The starting design is a 125-residue nanobody modelled against the PilZ domain of the flagellar brake protein YcgR from Thauera aminoaromatica. Every structure and every effect on binding described here comes from computation, not experiment.

Target sequence: QRREFYRLQVPLAHELSCLLKAEDLARKPVEVSARVIDIGAGGVAVVVPTGAAEFVIGGTLPACRLALPDGEPIELDLEVRNLNRQTQRNGTEQLRVGLRFAALPRAADTRIQRYIFK

Starting nanobody: EVQLVESGGGVVQPGRSLRLSCAASGFSFRLYNMHWVRQAPGKGLEWIGNINIVRETYYNPSLKSLVTISRDDSTNTLYLQMNSLRAEDTAIYYCARSYIVPVGGPGNLDYLDYWGKGTLVTVSS

The predicted pose of the binder on its target:
Amino acid sequence: QRREFYRLQVPLAHELSCLLKAEDLARKPVEVSARVIDIGAGGVAVVVPTGAAEFVIGGTLPACRLALPDGEPIELDLEVRNLNRQTQRNGTEQLRVGLRFAALPRAADTRIQRYIFK
Amino acid sequence: EVQLVESGGGVVQPGRSLRLSCAASGFSFRLYNMHWVRQAPGKGLEWIGNINIVRETYYNPSLKSLVTISRDDSTNTLYLQMNSLRAEDTAIYYCARSYIVPVGGPGNLDYLDYWGKGTLVTVSS
Repeated sequence: QRREFYRLQVPLAHELSCLLKAEDLARKPVEVSARVIDIGAGGVAVVVPTGAAEFVIGGTLPACRLALPDGEPIELDLEVRNLNRQTQRNGTEQLRVGLRFAALPRAADTRIQRYIFK
Repeated sequence: EVQLVESGGGVVQPGRSLRLSCAASGFSFRLYNMHWVRQAPGKGLEWIGNINIVRETYYNPSLKSLVTISRDDSTNTLYLQMNSLRAEDTAIYYCARSYIVPVGGPGNLDYLDYWGKGTLVTVSS
């Protein structure tokens, strides 16, 4: 499997998360806690409740925080690449948000690669 | 089921300090922003502050110098440290959770999707 295309699936028990710096539906700034469901060298996929915030494909979310299990959160800019609405078993709707790392510092890249390929 | 159970309330003399705890169960605690809110007798709800999933804290500006919020994700516990208590700090203290926090704190508390039952703090000589 090629390293640049590999996506690690993240089980709920690992509780990997990302704090998103986004806007609500009235364009007011909000912080959104999002569970990471997969992570690769180029980005993450997260889930959030629908209506939590406004996400626009191509939009940039500056200064988000990726919370790996050990160490300090990684500050990084994320670009919205795709959006998929999902309905959970209990009828609750959630949004799957595909996010690309926009300008990833080398130290952050190293930590992410170490987590993925540990 | 989701549970939030506050403890540590009671009668305390003015000028003393008090630490409240909130035990969380039934959900993935480390994935949520956690908040403290209080309600003094005859008053509305007053947001005290929150701590997010990366342990950054935000406080009501009127209370910032008097309180400290912390969390321990290994024990699923939220804490509120209150110092230099005065009679006006008499209130029921609630913990609550959210996925979202508006920057500057919640203008309304509808973002708080689950609340504990509260613990009473009485500051009295």

Residues are numbered sequentially along each chain, not by an antibody scheme. The binder's CDR3 runs alongside a target strand, with Tyr99, Val101 and Val103 making main-chain hydrogen bonds to target Ser33, Glu31 and Pro29, respectively. Binder Ile100 rests against target Val30, Val32 and Ala52.

In CDR1, Ser28, Arg30 and Leu31 gather around target Glu15, the arginine forming a salt bridge, while Asn33 hydrogen-bonds to target Ser33. In CDR2, Asn52 and Tyr58 hydrogen-bond to target Glu31, and Glu56 pairs with target Arg65. Binder Ile53 lies on target Leu19 and Ser33, and binder Val54 on target Arg65 and Pro73. This is the initial working design, which a candidate replaces only by improving on it.

What the first candidate, Y99L/V101T/V103P, does is boost predicted binding. Binder Leu99 keeps the tyrosine's main-chain bond to target Ser33 and its contact with target Pro49, and Thr101 keeps the main-chain bond to target Glu31. Binder Pro103, which has no amide hydrogen, loses the bond to target Pro29 but still rests against it. Proline may stiffen the loop usefully, though no single swap can be credited. All three are carried forward.

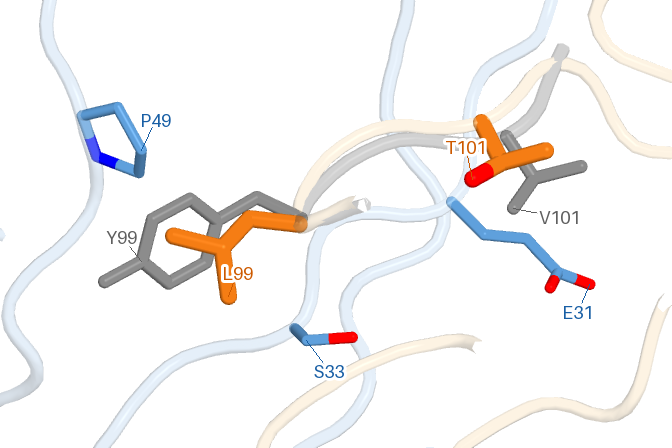
Y99L and V101T beside target Glu31, Ser33 and Pro49, with old side chains in gray, new ones in orange and target residues in blue. Each close-up shows one of several predicted models, with close polar atoms joined by dashes; the description keeps to bonds found in a majority of the models.

The Y58K/L99Y/T101I candidate is set against the working design, and its computed binding is inferior. Binder Tyr58 both lies against target Glu31 and hydrogen-bonds to it, whereas lysine finds no lasting partner despite its complementary charge. Positions 99 and 101 keep their main-chain bonds, but binder Ile100 loses target Val32. The missing tyrosine is a plausible cause, and the swaps are dropped.

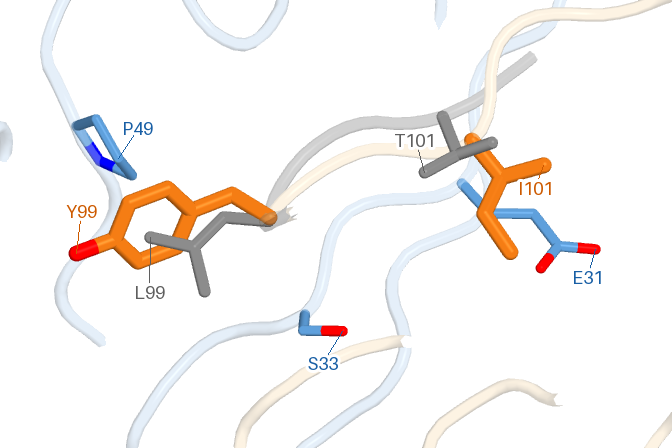
L99Y and T101I with target Glu31, Ser33 and Pro49.

On this prediction, Y32F/L99N/P103V would make binding much weaker. In the working design, Leu99 and Pro103 lie against target Pro49 and Pro29, while binder Tyr32 has no stable contact. The candidate cannot be placed reliably on the target, so contacts cannot explain the loss, and it is set aside.

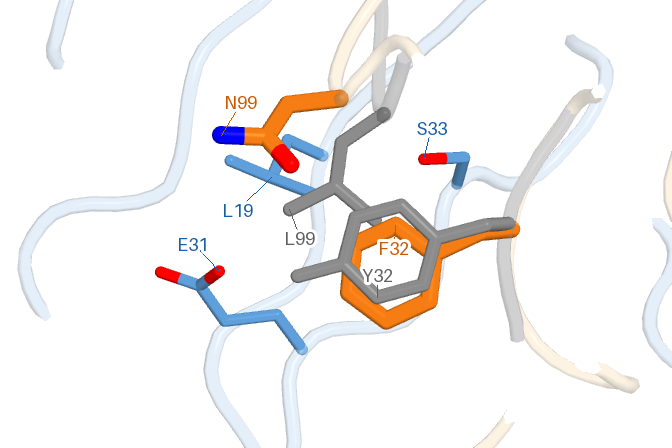
L99N and Y32F, with the old binder laid onto the new pose, and target Leu19, Glu31 and Ser33.

With E56T/L99F/T101S introduced, the modelled affinity falls. The binder sits differently. Its residue 56 exchanges the salt bridge to target Arg65 for a hydrogen bond to target Glu31, and Phe99 leaves target Ser33 and Pro49 for His14, Leu16, Ser17 and Arg35. Binder Ser101 now pairs with the backbone of target Ser33 instead of Glu31. The strand pairing has thus slipped, apparently to a less favorable register, and the working design stands.

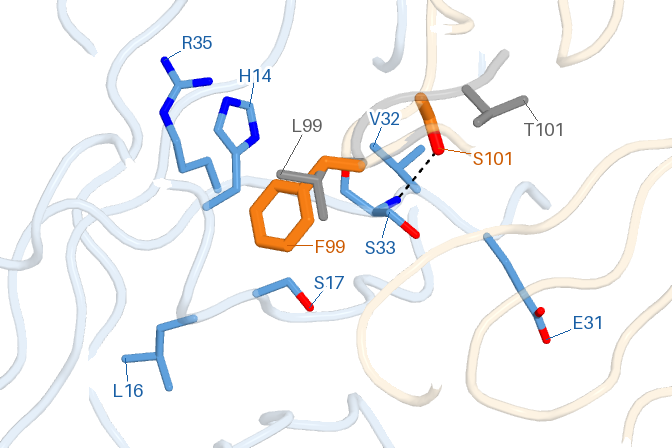
L99F and T101S, with the old binder laid onto the new pose, among target His14, Leu16, Ser17, Glu31, Ser33 and Arg35.

L31K/N33L/T101V, compared with the working design, is predicted to reduce affinity. Binder Leu31 covers target Glu15, Ser17 and Arg35; lysine instead makes a backbone hydrogen bond to target Ser33 and brings a positive charge near that arginine. Binder Leu33 cannot supply the asparagine's side-chain hydrogen bond, and Leu99 loses target Pro49, although Val101 preserves its strand pairing. Charge repulsion may contribute. None of the swaps is kept.

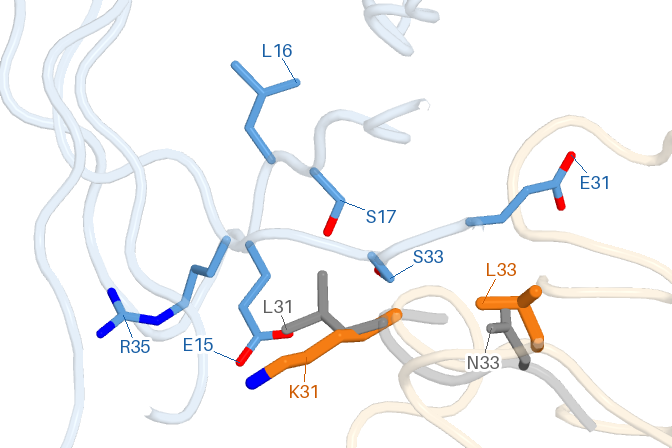
L31K and N33L near target Glu15, Ser17, Glu31, Ser33 and Arg35.

What E56D does is raise predicted binding slightly. Aspartate, like glutamate, forms a salt bridge with target Arg65 while lying near the negative charge of target Glu31. The only new contact is elsewhere, between binder Pro103 and target Val30. A shorter side chain may hold the ion pair at less cost in flexibility, but the contacts do not settle this. Asp56 joins the working design.

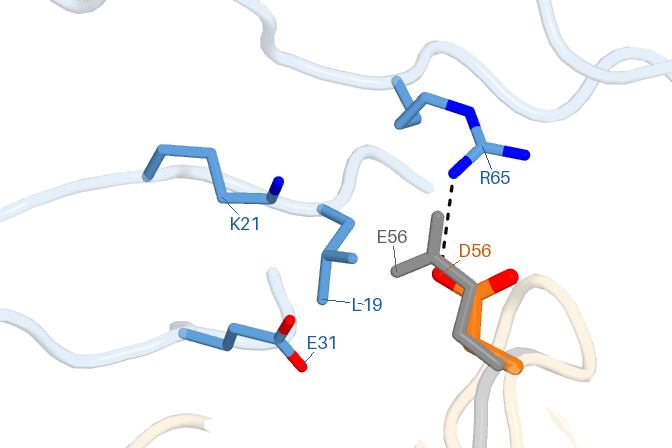
E56D with target Leu19, Lys21, Glu31 and Arg65.

Set against the updated working design, S28Y/I53F/Y58K shows inferior predicted binding. Binder Tyr28 reaches beyond target Glu15 to Arg35, Phe53 adds target Ser17, Cys18 and Ala67 to the isoleucine's contacts, and Lys58 replaces the tyrosine's hold on target Glu31 with a salt bridge. Meanwhile binder Leu31 shifts from target Glu15 and Ser17 toward Ser33 and Ala34, and binder Arg30 no longer lies against target Glu15. The larger rings may be displacing CDR1, and the candidate is discarded.

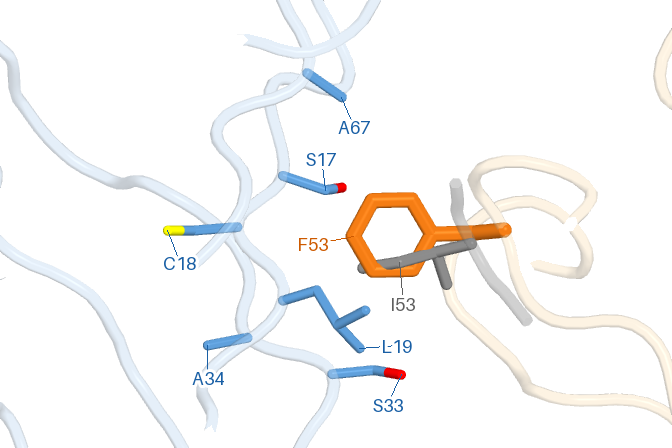
I53F against target Ser17, Cys18, Leu19, Ser33, Ala34 and Ala67.

By the same computation, S28K/L31K/L99R would make binding far weaker. Binder Lys28 turns the serine's hydrogen bond with target Glu15 into a salt bridge, but Lys31 again sits beside the positive charge of target Arg35. Binder Arg99 keeps the main-chain bond to target Ser33 while giving up the leucine's contact with target Pro49. The added ion pair seems insufficient to offset charges at two formerly nonpolar positions, and nothing is retained.

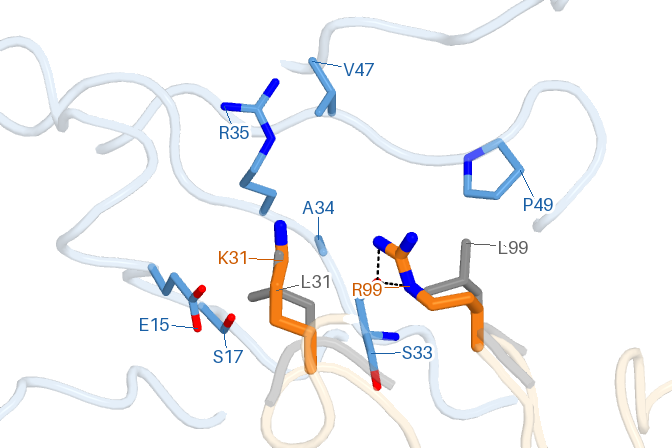
L99R and L31K with target Glu15, Ser17, Ser33, Arg35 and Pro49.

With L31N alone introduced, the expected affinity drops. Asparagine hydrogen-bonds to target Ser17 but abandons the leucine's packing across target Glu15, Ser17 and Arg35. Binder Ile100 and Pro103 also lose target Val32 and Val30, respectively. Because the two side chains are similar in size, this isolated swap suggests that nonpolar contact matters here; even charged residues offer aliphatic carbons to lean on. Leu31 stays.

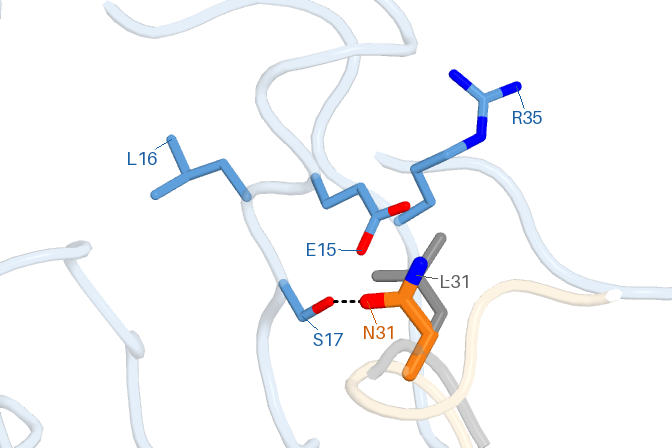
L31N beside target Glu15, Leu16, Ser17 and Arg35.

P102L is predicted to leave affinity about where it is. The binder's proline only grazes target Pro29 and Val30, whereas leucine settles against that valine. However, hydrogen bonds disappear between binder Ser28 and target Glu15, and from binder Asn52 and Tyr58 to target Glu31. Either the gain and losses cancel or each is small. The swap is not adopted.

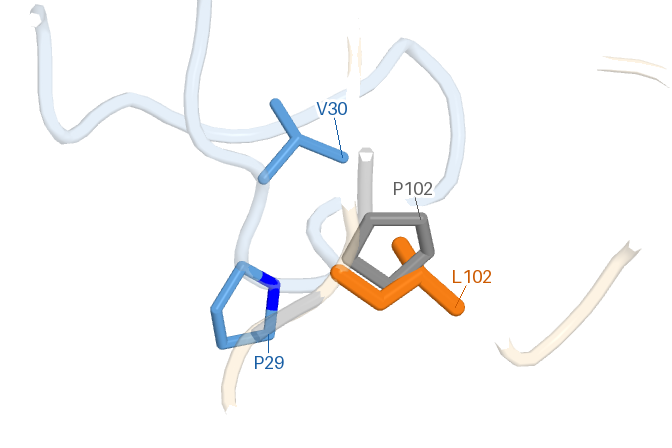
P102L next to target Pro29 and Val30.

What P103L does, in essence, is leave modelled binding as it was. Leucine restores the main-chain bond to target Pro29 and lies against target Pro29 and Glu31, where proline meets Pro29 and Val30. Binder Pro102 picks up target Val30, while binder Asn33 loses its bond to target Ser33. Position 103 appears to accept either residue, and the working design keeps proline.

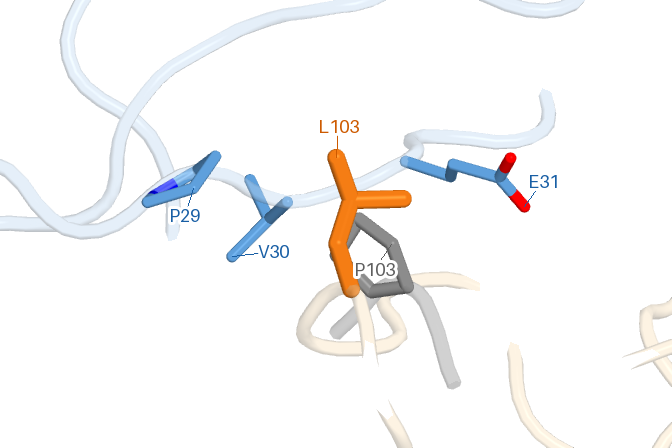
P103L along target Pro29, Val30 and Glu31.

The Y32F/N33A/P102T candidate is set against the working design, and its predicted binding is superior. The swapped positions do little to explain why: binder Phe32 remains without a stable contact, Ala33 gives up the hydrogen bond to target Ser33, and Thr102 is as peripheral as the proline. Elsewhere, binder Thr101 gains a side-chain hydrogen bond to target Glu31, while Ile100 and Pro103 lose some packing. The benefit may be indirect, through the way the loops settle. All three swaps are carried forward.

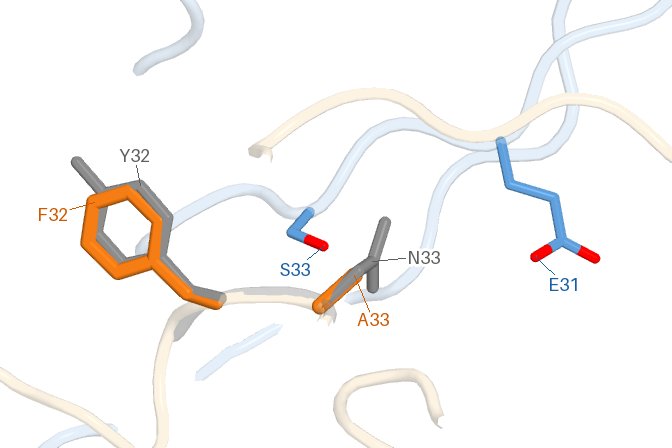
N33A and Y32F with target Glu31 and Ser33.

On this prediction, R30K/A33Y/N52R would make binding much weaker than in the new working design. Binder Lys30 lacks the arginine's salt bridge to target Glu15. Binder Tyr33 and Arg52 both engage target Glu31, but the new arginine also approaches the like charge of target Arg65. Binder Ile53, Val54 and Tyr58 each lose an interaction, which suggests that the added bulk and charge unsettle CDR2. The swaps are rejected.

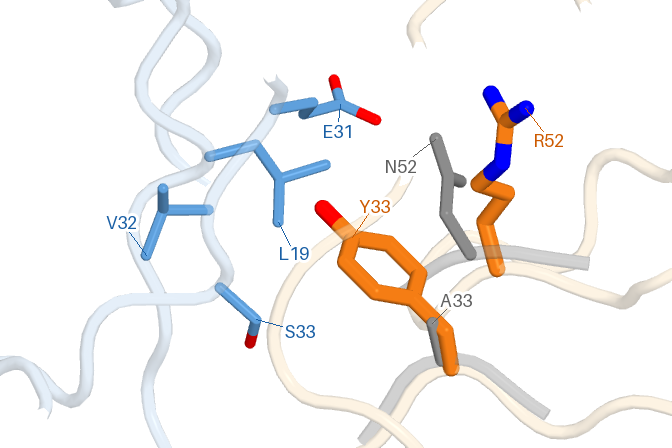
A33Y and N52R near target Leu19, Glu31, Val32 and Ser33.

With L31R/Y58I/T101Q introduced, computed affinity falls sharply. The swaps remove the leucine lying on target Glu15 and Arg35, along with the tyrosine and threonine hydroxyls that bond to target Glu31. No dependable binding arrangement emerges, so what the new side chains do is unknown. The working design is unchanged.

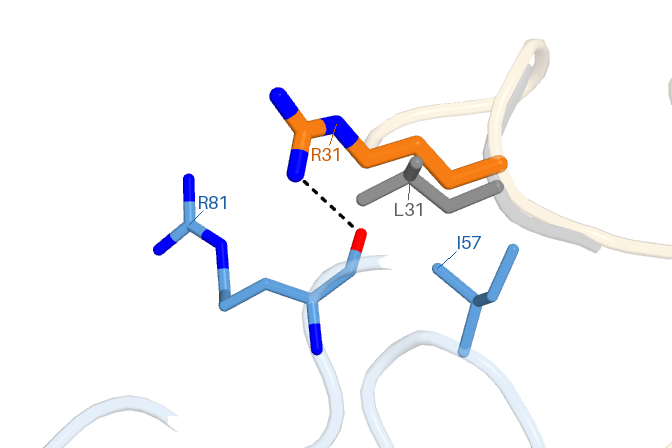
L31R, with the old binder laid onto the new pose, and target Ile57 and Arg81.

S28T/L31N/T101D is predicted to reduce affinity greatly. The original residues meet target Glu15, Arg35 and Glu31, but the candidate's placement is too uncertain for new contacts to be read. L31N is already unfavorable alone, and an aspartate at binder position 101 could repel target Glu31 if the strand pairing were preserved. This candidate is also dropped.

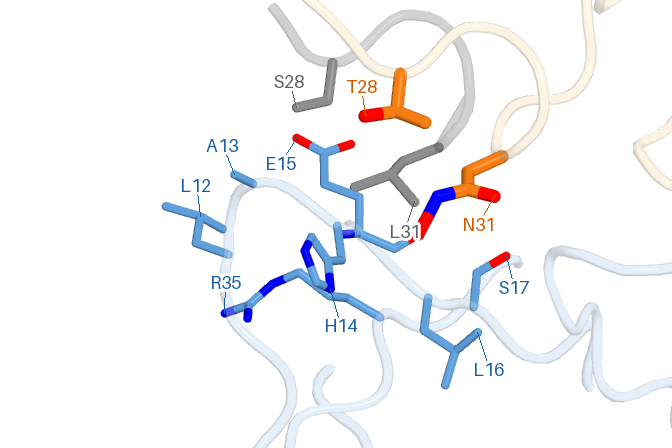
L31N and S28T with the target stretch from Leu12 to Ser17 and target Arg35.

What D56T/L99F/Y111L does is cut predicted binding severely. Binder Thr56 loses the salt bridge to target Arg65 and finds no substitute. Binder Phe99 retains the contacts with target Ser33 and Pro49, Leu111 loses the tyrosine's faint touch on target Val30, and Pro103 comes away from target Pro29. The missing ion pair is the most evident suspect, though it is not isolated, and none of the swaps is kept.

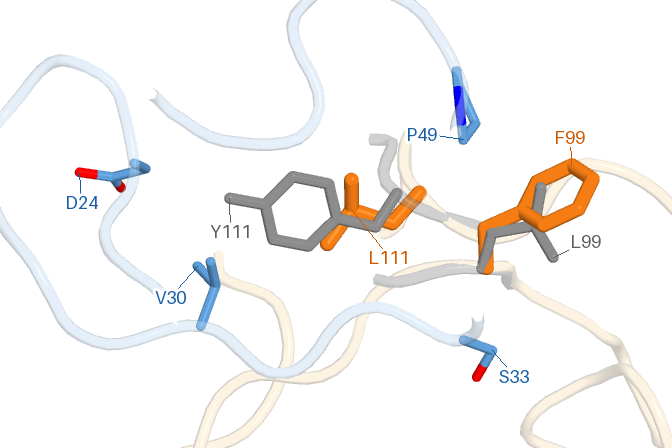
L99F and Y111L with target Asp24, Val30, Ser33 and Pro49.

Set against the working design, I53M/Y58N/I100Y has far inferior modelled binding. Binder Met53 extends to target Ser17 and Cys18, and Tyr100 adds target Val32 to the isoleucine's contacts. Yet binder Asn58 makes no lasting contact, and Asn52 also loses its hydrogen bond to target Glu31. Broader packing apparently fails to compensate for a looser hold on that glutamate, and the candidate is set aside.

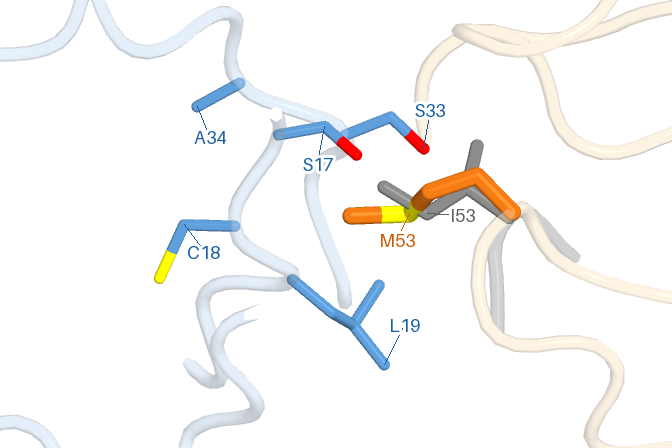
I53M against target Ser17, Cys18, Leu19, Ser33 and Ala34.

As computed, L31D/Y58N/Y111F would make binding far weaker. Binder Asp31 stays against target Arg35 and hydrogen-bonds to target His14, but forms no salt bridge and leaves target Glu15. Neither Asn58 nor Phe111 holds on to the target, binder Asn52 loses its bond to target Glu31, and Ile53 loses target Leu19. Both CDR1 and CDR2 seem disturbed, and the swaps are not adopted.

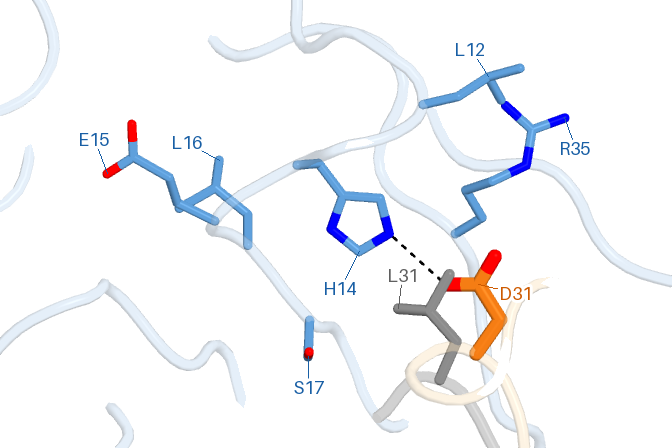
L31D among target Leu12, His14, Glu15, Leu16, Ser17 and Arg35.

The best design overall therefore carries Y32F/N33A/E56D/Y99L/V101T/P102T/V103P. Its interface is modelled with confidence, and its predicted binding is far better than that of the starting nanobody.

Final sequence: EVQLVESGGGVVQPGRSLRLSCAASGFSFRLFAMHWVRQAPGKGLEWIGNINIVRDTYYNPSLKSLVTISRDDSTNTLYLQMNSLRAEDTAIYYCARSLITTPGGPGNLDYLDYWGKGTLVTVSS

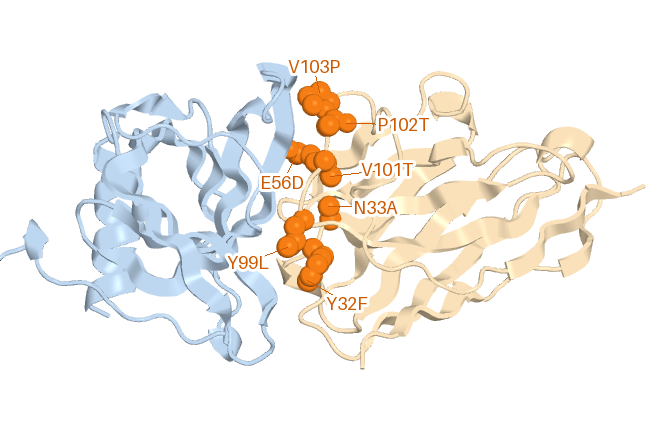
The whole final complex, with the target in pale blue, the binder in pale orange and side chains that differ from the start as orange spheres.

Against this target, the predictions favor a CDR3 paired in register with the target strand, binder position 99 opposite target Ser33 and position 101 opposite target Glu31. The favored loop has Leu99 on target Pro49, a nonpolar Ile100 on target Val30 and Ala52, and a small hydroxyl side chain at 101. Binder positions 102 and 103 look more tolerant, since each accepts leucine in place of proline with little predicted change.

Around this pairing, the predictions favor leucine at binder position 31, against target Glu15 and Arg35, and an acid at 56 facing target Arg65, with aspartate slightly ahead of glutamate. The preferences for leucine over asparagine and aspartate over glutamate rest on single swaps. The rest comes from combined swaps and is less certain: binder Arg30 paired with target Glu15, a small residue at 33, Ile53 on target Leu19, and Asn52 and Tyr58 around target Glu31. Every candidate that replaces binder Tyr58 fares worse, yet its hydrogen bond can disappear with little net effect, so the ring's packing may be what counts.

The predictions disfavor polar or charged residues at binder position 31, positive charges close to target Arg35 or Arg65, and larger side chains that win contacts of their own while displacing those of their neighbors.